Mutating a minibinder against a TorF family putative porin

The target is a TorF family putative porin from Gammaproteobacteria, and the binder is a 64-residue minibinder.

Target sequence: MNRLTALSVTAALISPFSVQAVELTPDLNLAIGIGAVSDYRSLGVSQTQGDPAIQLDTVLSHSSGAFLGLWSSSFDFGKSYKAYREDGYYAGYAHSFNDDINVSASIGRYEYPNQASFDTNEIYVVANIYKFRVGYIYDFDVKDTPNLESTFIGYNFNLPLESNLYAKYGHTDYNFDLVSGSGDTRQTYNDWEVTITKTLFGVDWNLTFVDTDLSDAECAWISGADDICSASIIVGAKRYF
Starting binder, the first template: KKLSPEDAFSAFLSLVMKGSSTFYDSNGNEVDLKDYYGDDADDDDLFLKLFFSLAFYFFNKFKR

Structure prediction before any mutation:
């Protein structure tokens, strides 16, 4: 029997520090972002069946480091599910120790209209240490689904032309058996991505290579589709107002 | 003047990794993007042209 589990981790921008924002008061900033990607991948797995997504995020940040965020993305996890949108809300704290080291932690909830079985609570902790980024993701309270843990490490390279290259490697534990085509099982998988980003004309342009080590059988085991976990190249654009 | 998808990708990498308008095409020849887009094309123009070329290639590949 296949286990079908949506992977709802949003790696969307949670940083209150570096985006175009409106200063509402000396202590409050509001950032509103609208974006599009050719494929919405979360922990390497497509949340849109390899199809494009439109995404909205909004972050209200306080000078204390406290922040609140809203997220929405189009969503498609296949014909067996009625989910068509992912809506999230989260709250957290961010703190800069110095120019080179900052941390943030948040808790949030991601909801899927018409498919409440995918609804998820998430703890997300991220540290930026010089050019390294290290993260921890804990998903819980998903109906009939074990809690999920994921960690990642990434590195930022400054490129010419004020561009950035970000390389990321992630390890995820579903805490249930994934079954391969040979009948072998594991509970974990890895994903990796490389993203080149440049800001031009107020728009963040992104080109991403993404892949996982999930076999087609394991991919179908977790999602019901065998073609949403394999290597892809993603183009994206995002603008903050 | 359109580059092949393979050449556009090589040109994009050269531009963003080296800051260079020159790249090696699929035949191993050194080519200057300014020969395609004009000597007065600045780096931002080259970036966007290559970015959109790659975007259209990947959309067409997956939407056919």
């Amino acid at each position: 029997m296949n286990r079908l589990t949506a992977l709802s981790v949003t790696a969307a921008l949670i940083s209150p520090f570096s985006v175009q924002a409106v200063e509402l008061t000396p202590d409050l900033n509001l950032a509103i972002g609208i974006g599009a990607v050719s494929d919405y991948r979360s922990l390497g797995v497509s949340q849109t069946q390899g199809d494009p997504a439109i995404q909205l995020d909004t972050v209200l940040s306080h000078s204390s480091g406290a922040f609140l965020g809203l997220w929405s993305s189009s969503f498609d996890f296949g014909k067996s599910y009625k989910a068509y949108r992912e809506d999230g809300y989260y709250a957290g704290y961010a703190h800069s120790f110095n120019d080179d080291i900052n941390v943030s932690a948040s808790i949030g909830r991601y909801e899927y209209p018409n498919q409440a079985s995918f609804d998820t609570n998430e703890i997300y902790v991220v540290a930026n240490i010089y050019k390294f980024r290290v993260g921890y993701i804990y998903d819980f309270d998903v109906k009939d689904t074990p809690n999920l843990e994921s960690t990642f490490i990434g590195y930022n390279f400054n490129l010419p032309l004020e561009s950035n290259l970000y390389a990321k490697y992630g390890h995820t534990d579903y805490n249930f058996d994934l079954v391969s085509g040979s009948g072998d099982t594991r509970q974990t998988y890895n994903d990796w991505e490389v993203t080149i980003t440049k800001t031009l004309f107020g728009v963040d342009w992104n080109l991403t290579f993404v892949d996982t080590d999930l076999s087609d059988a394991e991919c179908a085991w977790i999602s019901g589709a065998d073609d949403i976990c394999s290597a892809s190249i993603i183009v994206g654009a995002k603008r903050y107002f | 003047k359109k580059l092949s998808p393979e050449d556009a990708f090589s040109a994009f990498l050269s531009l963003v990794m080296k800051g260079s308008s020159t790249f090696y095409d699929s035949n191993g020849n050194e080519v200057d993007l300014k020969d395609y887009y004009g000597d007065d094309a600045d780096d931002d123009d080259l970036f966007l042209k290559l970015f959109f070329s790659l975007a259209f290639y990947f959309f067409n590949k997956f939407k056919r």

Every structure and every effect on binding described here is a computational prediction; nothing was measured in the laboratory.

Start with G19, in a loop of the binder just after helix 1. It has no side chain and makes only marginal contact with the target's P160. The mutation is G19→Y. Rate it for predicted binding: helps, hurts, or neutral?

Hurts, and by a large margin in the prediction. The model no longer places the mutant reliably on the target, so Y19 has no contacts worth reading. Tyrosine is far bulkier than glycine, and this spot may lack room for it. The template stays as it was.

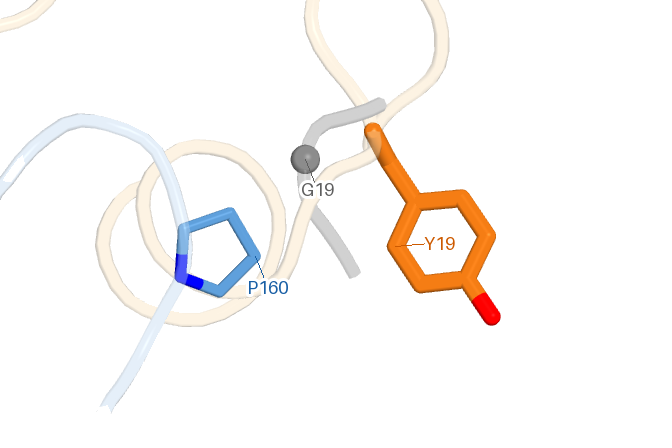
Close-up of G19→Y, with the old residue in gray, the new side chain in orange and the target's P160 in blue. These views use one predicted model apiece and draw its polar contacts as dashes; the text follows the consensus of the predictions, so the two can differ.

The next mutant carries three mutations, V16→M/D43→W/D44→W. In the template, V16 on helix 1 rests against the target's I196. On helix 3, D43 lies against L161, while D44 forms a salt bridge with K198 and also touches L200. Should I expect the trio to boost binding?

No, expect a steep decline. The predicted complex loses its definition, and none of the three new residues has a trustworthy contact. Two acidic residues go at once, including the one paired with K198, and that loss of charge is a likely factor. The mutations came together, so none can be blamed alone. The template is unchanged.

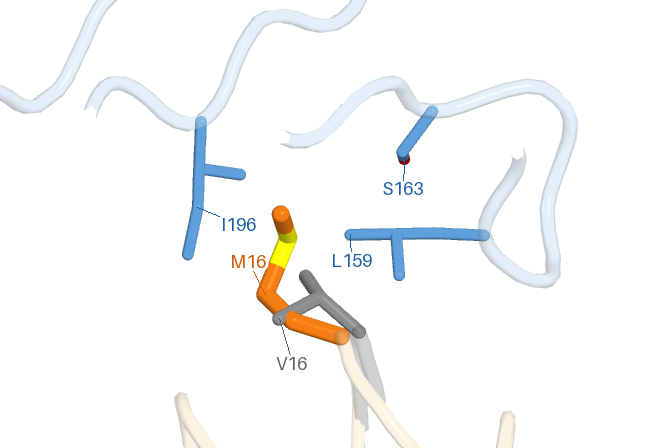
Close-up of V16→M, one of the three mutations, laid onto the earlier design's pose, with the target's L159, S163 and I196.

F47 sits on helix 3, where its ring contacts the target's K198, L200 and W205. The mutation is F47→R. Indicate whether it raises, lowers, or preserves predicted binding.

Lowers it, severely. No dependable arrangement of the mutant on the target emerges. Arginine brings a positive charge to a place where F47 met a positively charged lysine and two nonpolar residues, which probably suits it badly. F47 stays in the template.

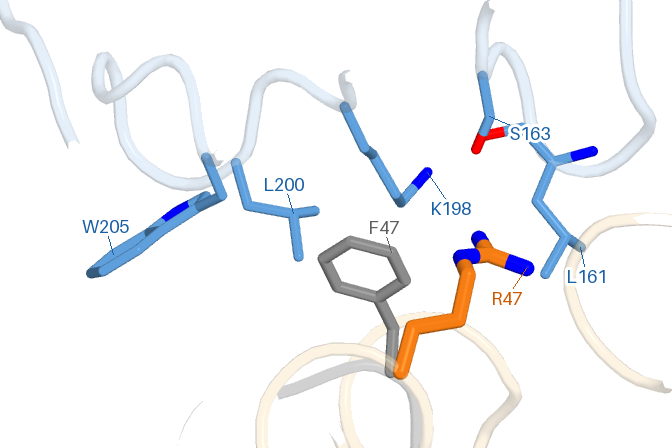
Close-up of F47→R laid onto the earlier design's pose, with the target's L161, S163, K198, L200 and W205.

Now take F9→L/M17→I/S53→Q. F9, on helix 1, only grazes the target's L207. M17, further along the same helix, lies against L159 and L165. S53, on helix 3, has no lasting contact with the target. Rate the combination: helps, hurts, or neutral?

Helps, according to the prediction, by a clear but not large step. L9 now rests on the target's F209, whereas I17 makes only slight contact with P160 and Q53 still touches nothing steadily. Elsewhere F58 gains V235, and F59 gains A36 and V37; F47 loses L200 and A55 loses V235. The wider reach of F58 and F59 may account for the gain, but the three mutations can't be separated. All three are carried into the new template.

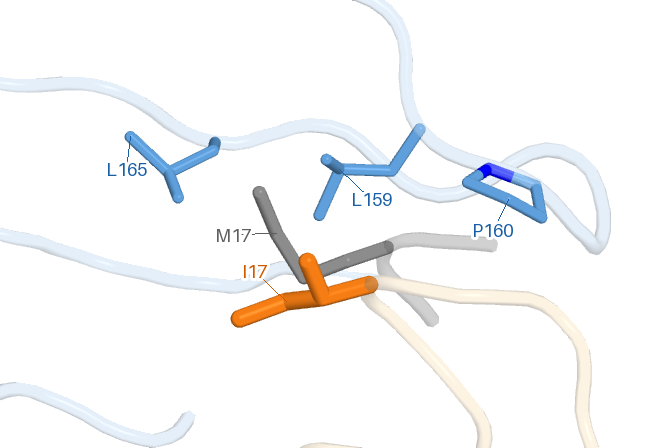
Close-up of M17→I, one of the three mutations, with the target's L159, P160 and L165.

G19→Y returns, this time on the updated template. The glycine still sits in its loop with only a marginal touch on the target's P160. Should I expect the mutation to boost binding here?

No, expect a large decline. Once more the modelled complex has no settled arrangement. The changes now present in helix 1 and helix 3 do not rescue the tyrosine, which fits the idea that its bulk is the problem. G19 remains.

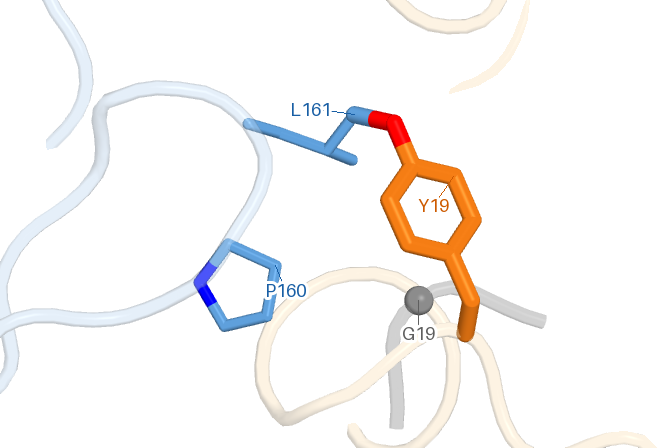
Close-up of G19→Y on the updated template, with the target's P160 and L161.

The next mutant is F58→Y/F59→Y/K61→L, at the end of helix 3 and in the loop beyond it. F58 touches the target's I233 and V235. F59 spans A36, V37, S38, P52 and V235. K61 hydrogen-bonds to S232. Indicate whether the set raises, lowers, or preserves predicted binding.

Lowers it, plainly though not drastically. Y58 keeps only I233, Y59 keeps only P52, and L61 has no steady contact. New contacts from F47, F51 and L54 do not make up the difference. Tyrosine's hydroxyl adds polarity where the phenylalanines met mostly nonpolar residues, a plausible cost, and the lost K61 hydrogen bond may add to it. The shares of the three can't be told apart. The template keeps F58, F59 and K61.

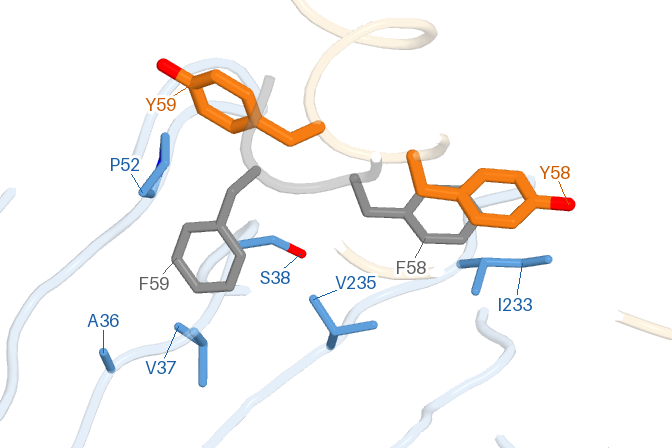
Close-up of F58→Y and F59→Y, with the target's A36, V37, S38, P52, I233 and V235.

F58 now changes alone, to another aromatic residue: F58→W. The phenylalanine still lies against the target's I233 and V235. Rate the mutation: helps, hurts, or neutral?

Hurts, by a clear margin in the prediction. W58 leaves I233 and V235 and touches S38 instead, while neighboring F59 loses A36, V37 and S38. F47 regains L200 and A55 regains V235, without restoring the balance. Tryptophan is larger than phenylalanine, and its size probably disturbs this neighborhood. F58 stays.

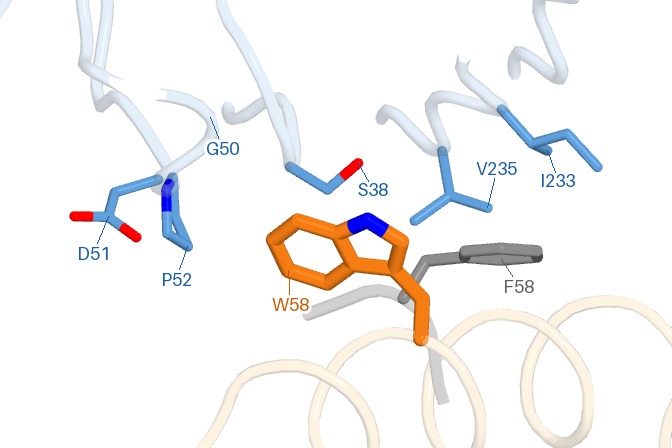
Close-up of F58→W, with the target's S38, G50, D51, P52, I233 and V235.

L15, on helix 1, rests against the target's L161, one leucine against another. The mutation is L15→K. Should I expect it to boost binding?

No, expect a large decline. K15 still touches L161, so a contact list alone would miss the problem. The likely reason is charge: lysine's positive end gains nothing from a nonpolar leucine. L15 is kept.

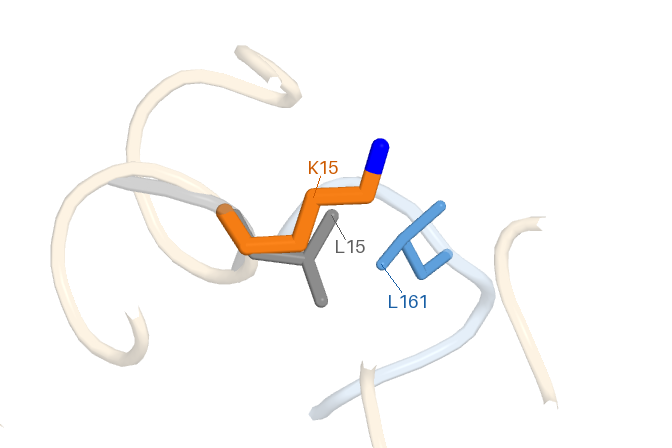
Close-up of L15→K, with the target's L161.

V31 sits on the binder's second strand and makes no steady contact with the target. The mutation is V31→K. Indicate whether it raises, lowers, or preserves predicted binding.

Preserves it, near enough. K31 touches nothing steadily either, which fits a residue away from the interface. Two helix 1 contacts do drop out of the model, L9 with F209 and F12 with I196, yet the predicted binding hardly moves. With no gain to bank, V31 stays in the template.

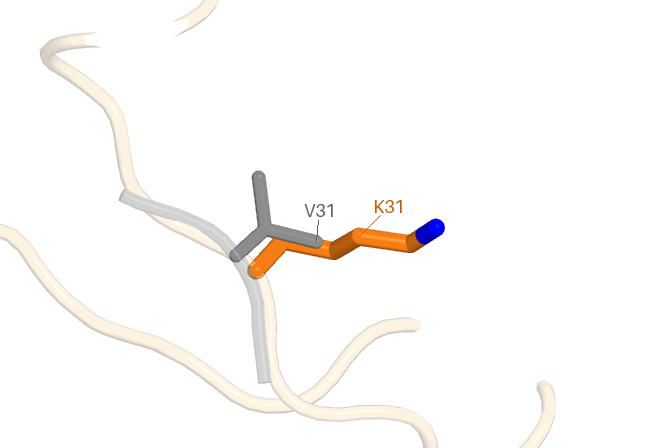
Close-up of V31→K, where no target residue is close enough to be drawn.

Three helix 3 residues change next: D43→Q/L48→Y/F58→Q. D43 touches the target's L161, L48 contacts L200, F201 and W205, and F58 lies on I233 and V235. Rate the combination: helps, hurts, or neutral?

Hurts, clearly, in the prediction. Q43 still meets L161, and Q58 still meets I233 and V235, but Y48 loses L200. F51 picks up V235, while F12 loses I196 and F59 loses A36. Placing polar glutamine against I233 and V235 is a plausible weakness, though the mutant can't show how much each change contributes. None is carried forward.

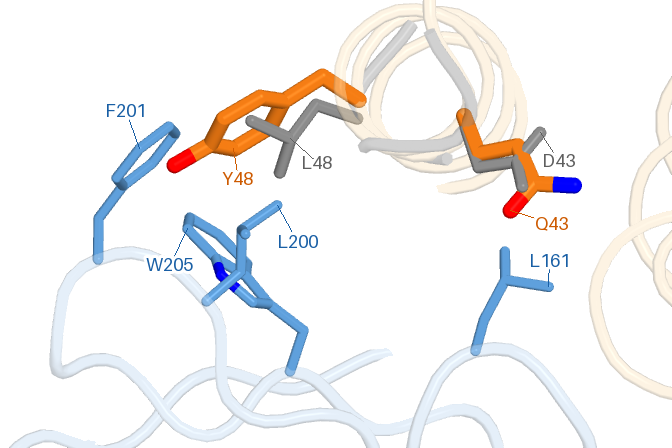
Close-up of D43→Q and L48→Y, with the target's L161, L200, F201 and W205.

F51 lies within helix 3 and contacts the target's W205 and N206. The mutation is F51→P. Should I expect it to boost binding?

No, expect a large decline. The model can't settle on how this mutant sits against the target. Proline tends to break helices and also removes the aromatic ring, so both the helix and its contacts are probably compromised. F51 stays.

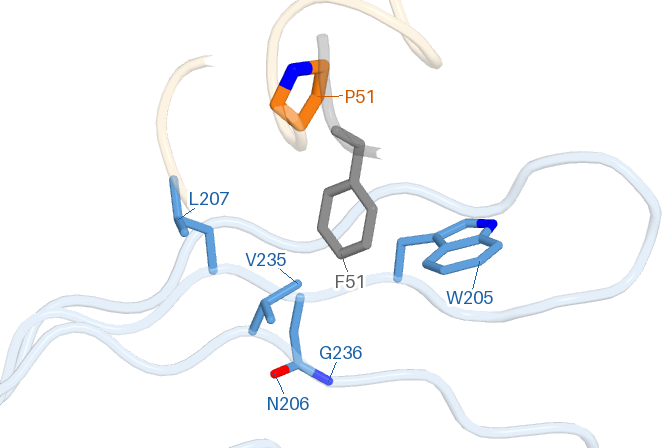
Close-up of F51→P, with the target's W205, N206, L207, V235 and G236.

Another triple mutant follows, L13→K/D44→N/L48→I. L13, on helix 1, just reaches the target's I196 and F209. On helix 3, D44 holds its salt bridge with K198 and touches L200, and L48 covers L200, F201 and W205. Indicate whether the trio raises, lowers, or preserves predicted binding.

Lowers it, by a wide margin. The predicted interface is too uncertain to assign contacts to any of the new residues. Asparagine is close to aspartate in size but carries no charge, so it can't keep the salt bridge; lysine also puts a charge near nonpolar I196 and F209. Either could matter, and the combination doesn't say which. The template holds.

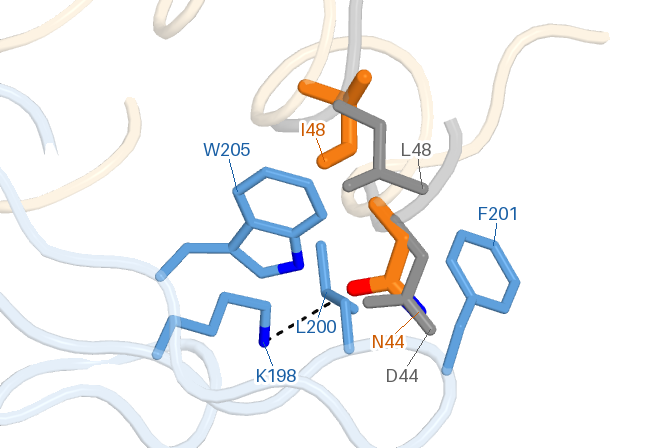
Close-up of D44→N and L48→I, with the target's K198, L200, F201 and W205.

D44 then changes by itself, D44→F. The aspartate pairs with the target's K198 and touches L200. Rate the mutation: helps, hurts, or neutral?

Hurts, heavily, in the prediction. Confidence in the modelled complex collapses from this one change. Phenylalanine could suit L200, but it has no negative charge to offer K198, and that missing partner is the likeliest cause. D44 remains.

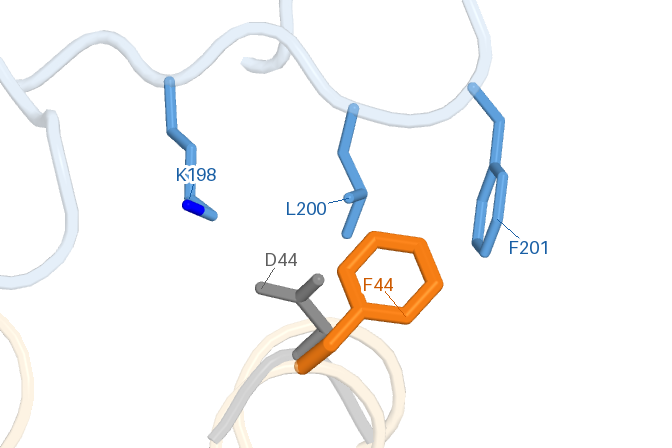
Close-up of D44→F laid onto the earlier design's pose, with the target's K198, L200 and F201.

F12, on helix 1, contacts the target's I196 and L207. The mutation is F12→L, a smaller side chain that is still nonpolar. Should I expect it to boost binding?

Yes, a clear boost is predicted. L12 itself reaches less, with only a faint touch on L207, so its own contacts don't explain the gain. Elsewhere, the side chain of R64 now hydrogen-bonds to the backbone of the target's Q49, which may contribute. F12→L joins the template.

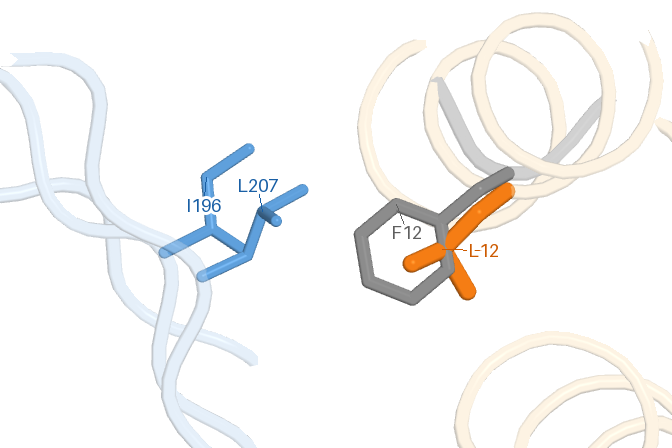
Close-up of F12→L, with the target's I196 and L207.

F62 is in the loop after helix 3 and has no steady contact with the target. The mutation is F62→K. Indicate whether it raises, lowers, or preserves predicted binding.

Raises it, by a clear step. K62 has no steady contact either, so any benefit at the interface is indirect. Next door, the side chain of K63 now touches the target's G50 and hydrogen-bonds to its backbone, while R64 loses its bond to the backbone of Q49. That exchange is a possible reason, not a proven one. F62→K is carried forward.

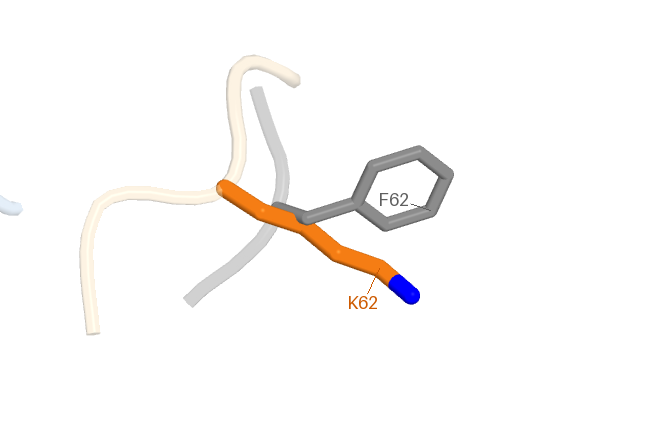
Close-up of F62→K, where no target residue is close enough to be drawn.

F51 comes up again, now touching V235 as well as W205 and N206 on the target. The mutation is F51→K. Rate it: helps, hurts, or neutral?

Hurts, and the predicted loss is large. The model finds no arrangement of the complex it can stand behind. Lysine can stay in a helix, unlike proline, but it swaps an aromatic ring for a flexible charged chain beside W205 and V235, which is probably a poor match. F51 stays, and so does the template.

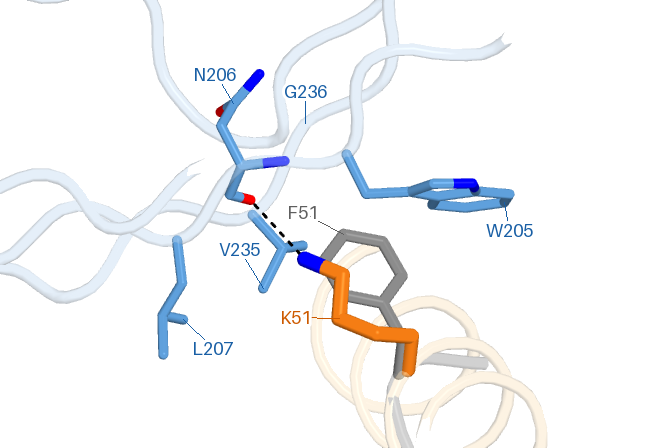
Close-up of F51→K, with the target's W205, N206, L207, V235 and G236.

The best design overall is therefore the starting binder with F9→L/F12→L/M17→I/S53→Q/F62→K, and it is predicted to bind far better than the start.

Final design: KKLSPEDALSALLSLVIKGSSTFYDSNGNEVDLKDYYGDDADDDDLFLKLFFQLAFYFFNKKKR

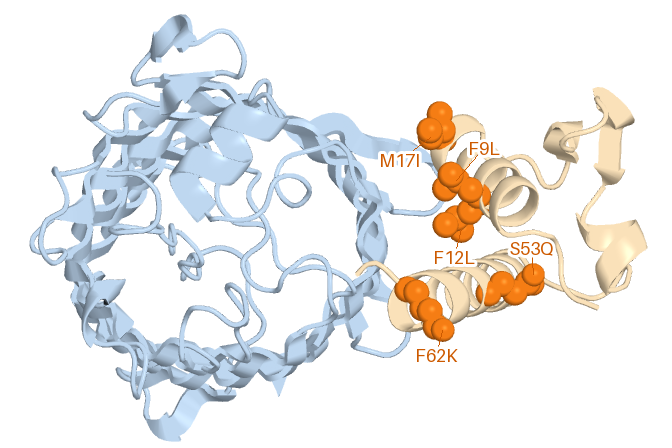
The whole final complex, with the target in pale blue, the binder in pale orange and the side chains that differ from the start as orange spheres.

What does this target want from a binder? The predictions favor a helix 3 that presents a mostly nonpolar, aromatic face. F47, F51 and F52 meet the target's W205, with L48 beside them, and F58 and F59 cover I233, V235, A36, V37 and P52. Keep phenylalanine at 47 and 51: arginine at the first, and proline or lysine at the second, are each predicted to be very costly. At 58, tryptophan alone hurts, and tyrosine and glutamine appear only in losing combinations. F52 was never varied, so its importance is inferred from contacts.

Within that face, keep a negative charge at 44 for the target's K198. Phenylalanine there fails on its own, and the mutants with tryptophan or asparagine, though mixed with other changes, fail too.

Helix 1 favors modest nonpolar side chains. L15 should stay nonpolar against L161, and leucine at 12 is predicted to beat phenylalanine. Leucine at 9 and isoleucine at 17 look favorable, but they were only tested together with S53→Q. Keep G19 small, since tyrosine fails there on two templates.

After helix 3, polar and positively charged residues look useful. Lysine at 62 helps, and in the final model K63 and R64 reach S38, Q49, G50 and D227, though neither was varied. Above all, avoid placing charge against the nonpolar patches, breaking helix 3, or adding bulk where space seems short.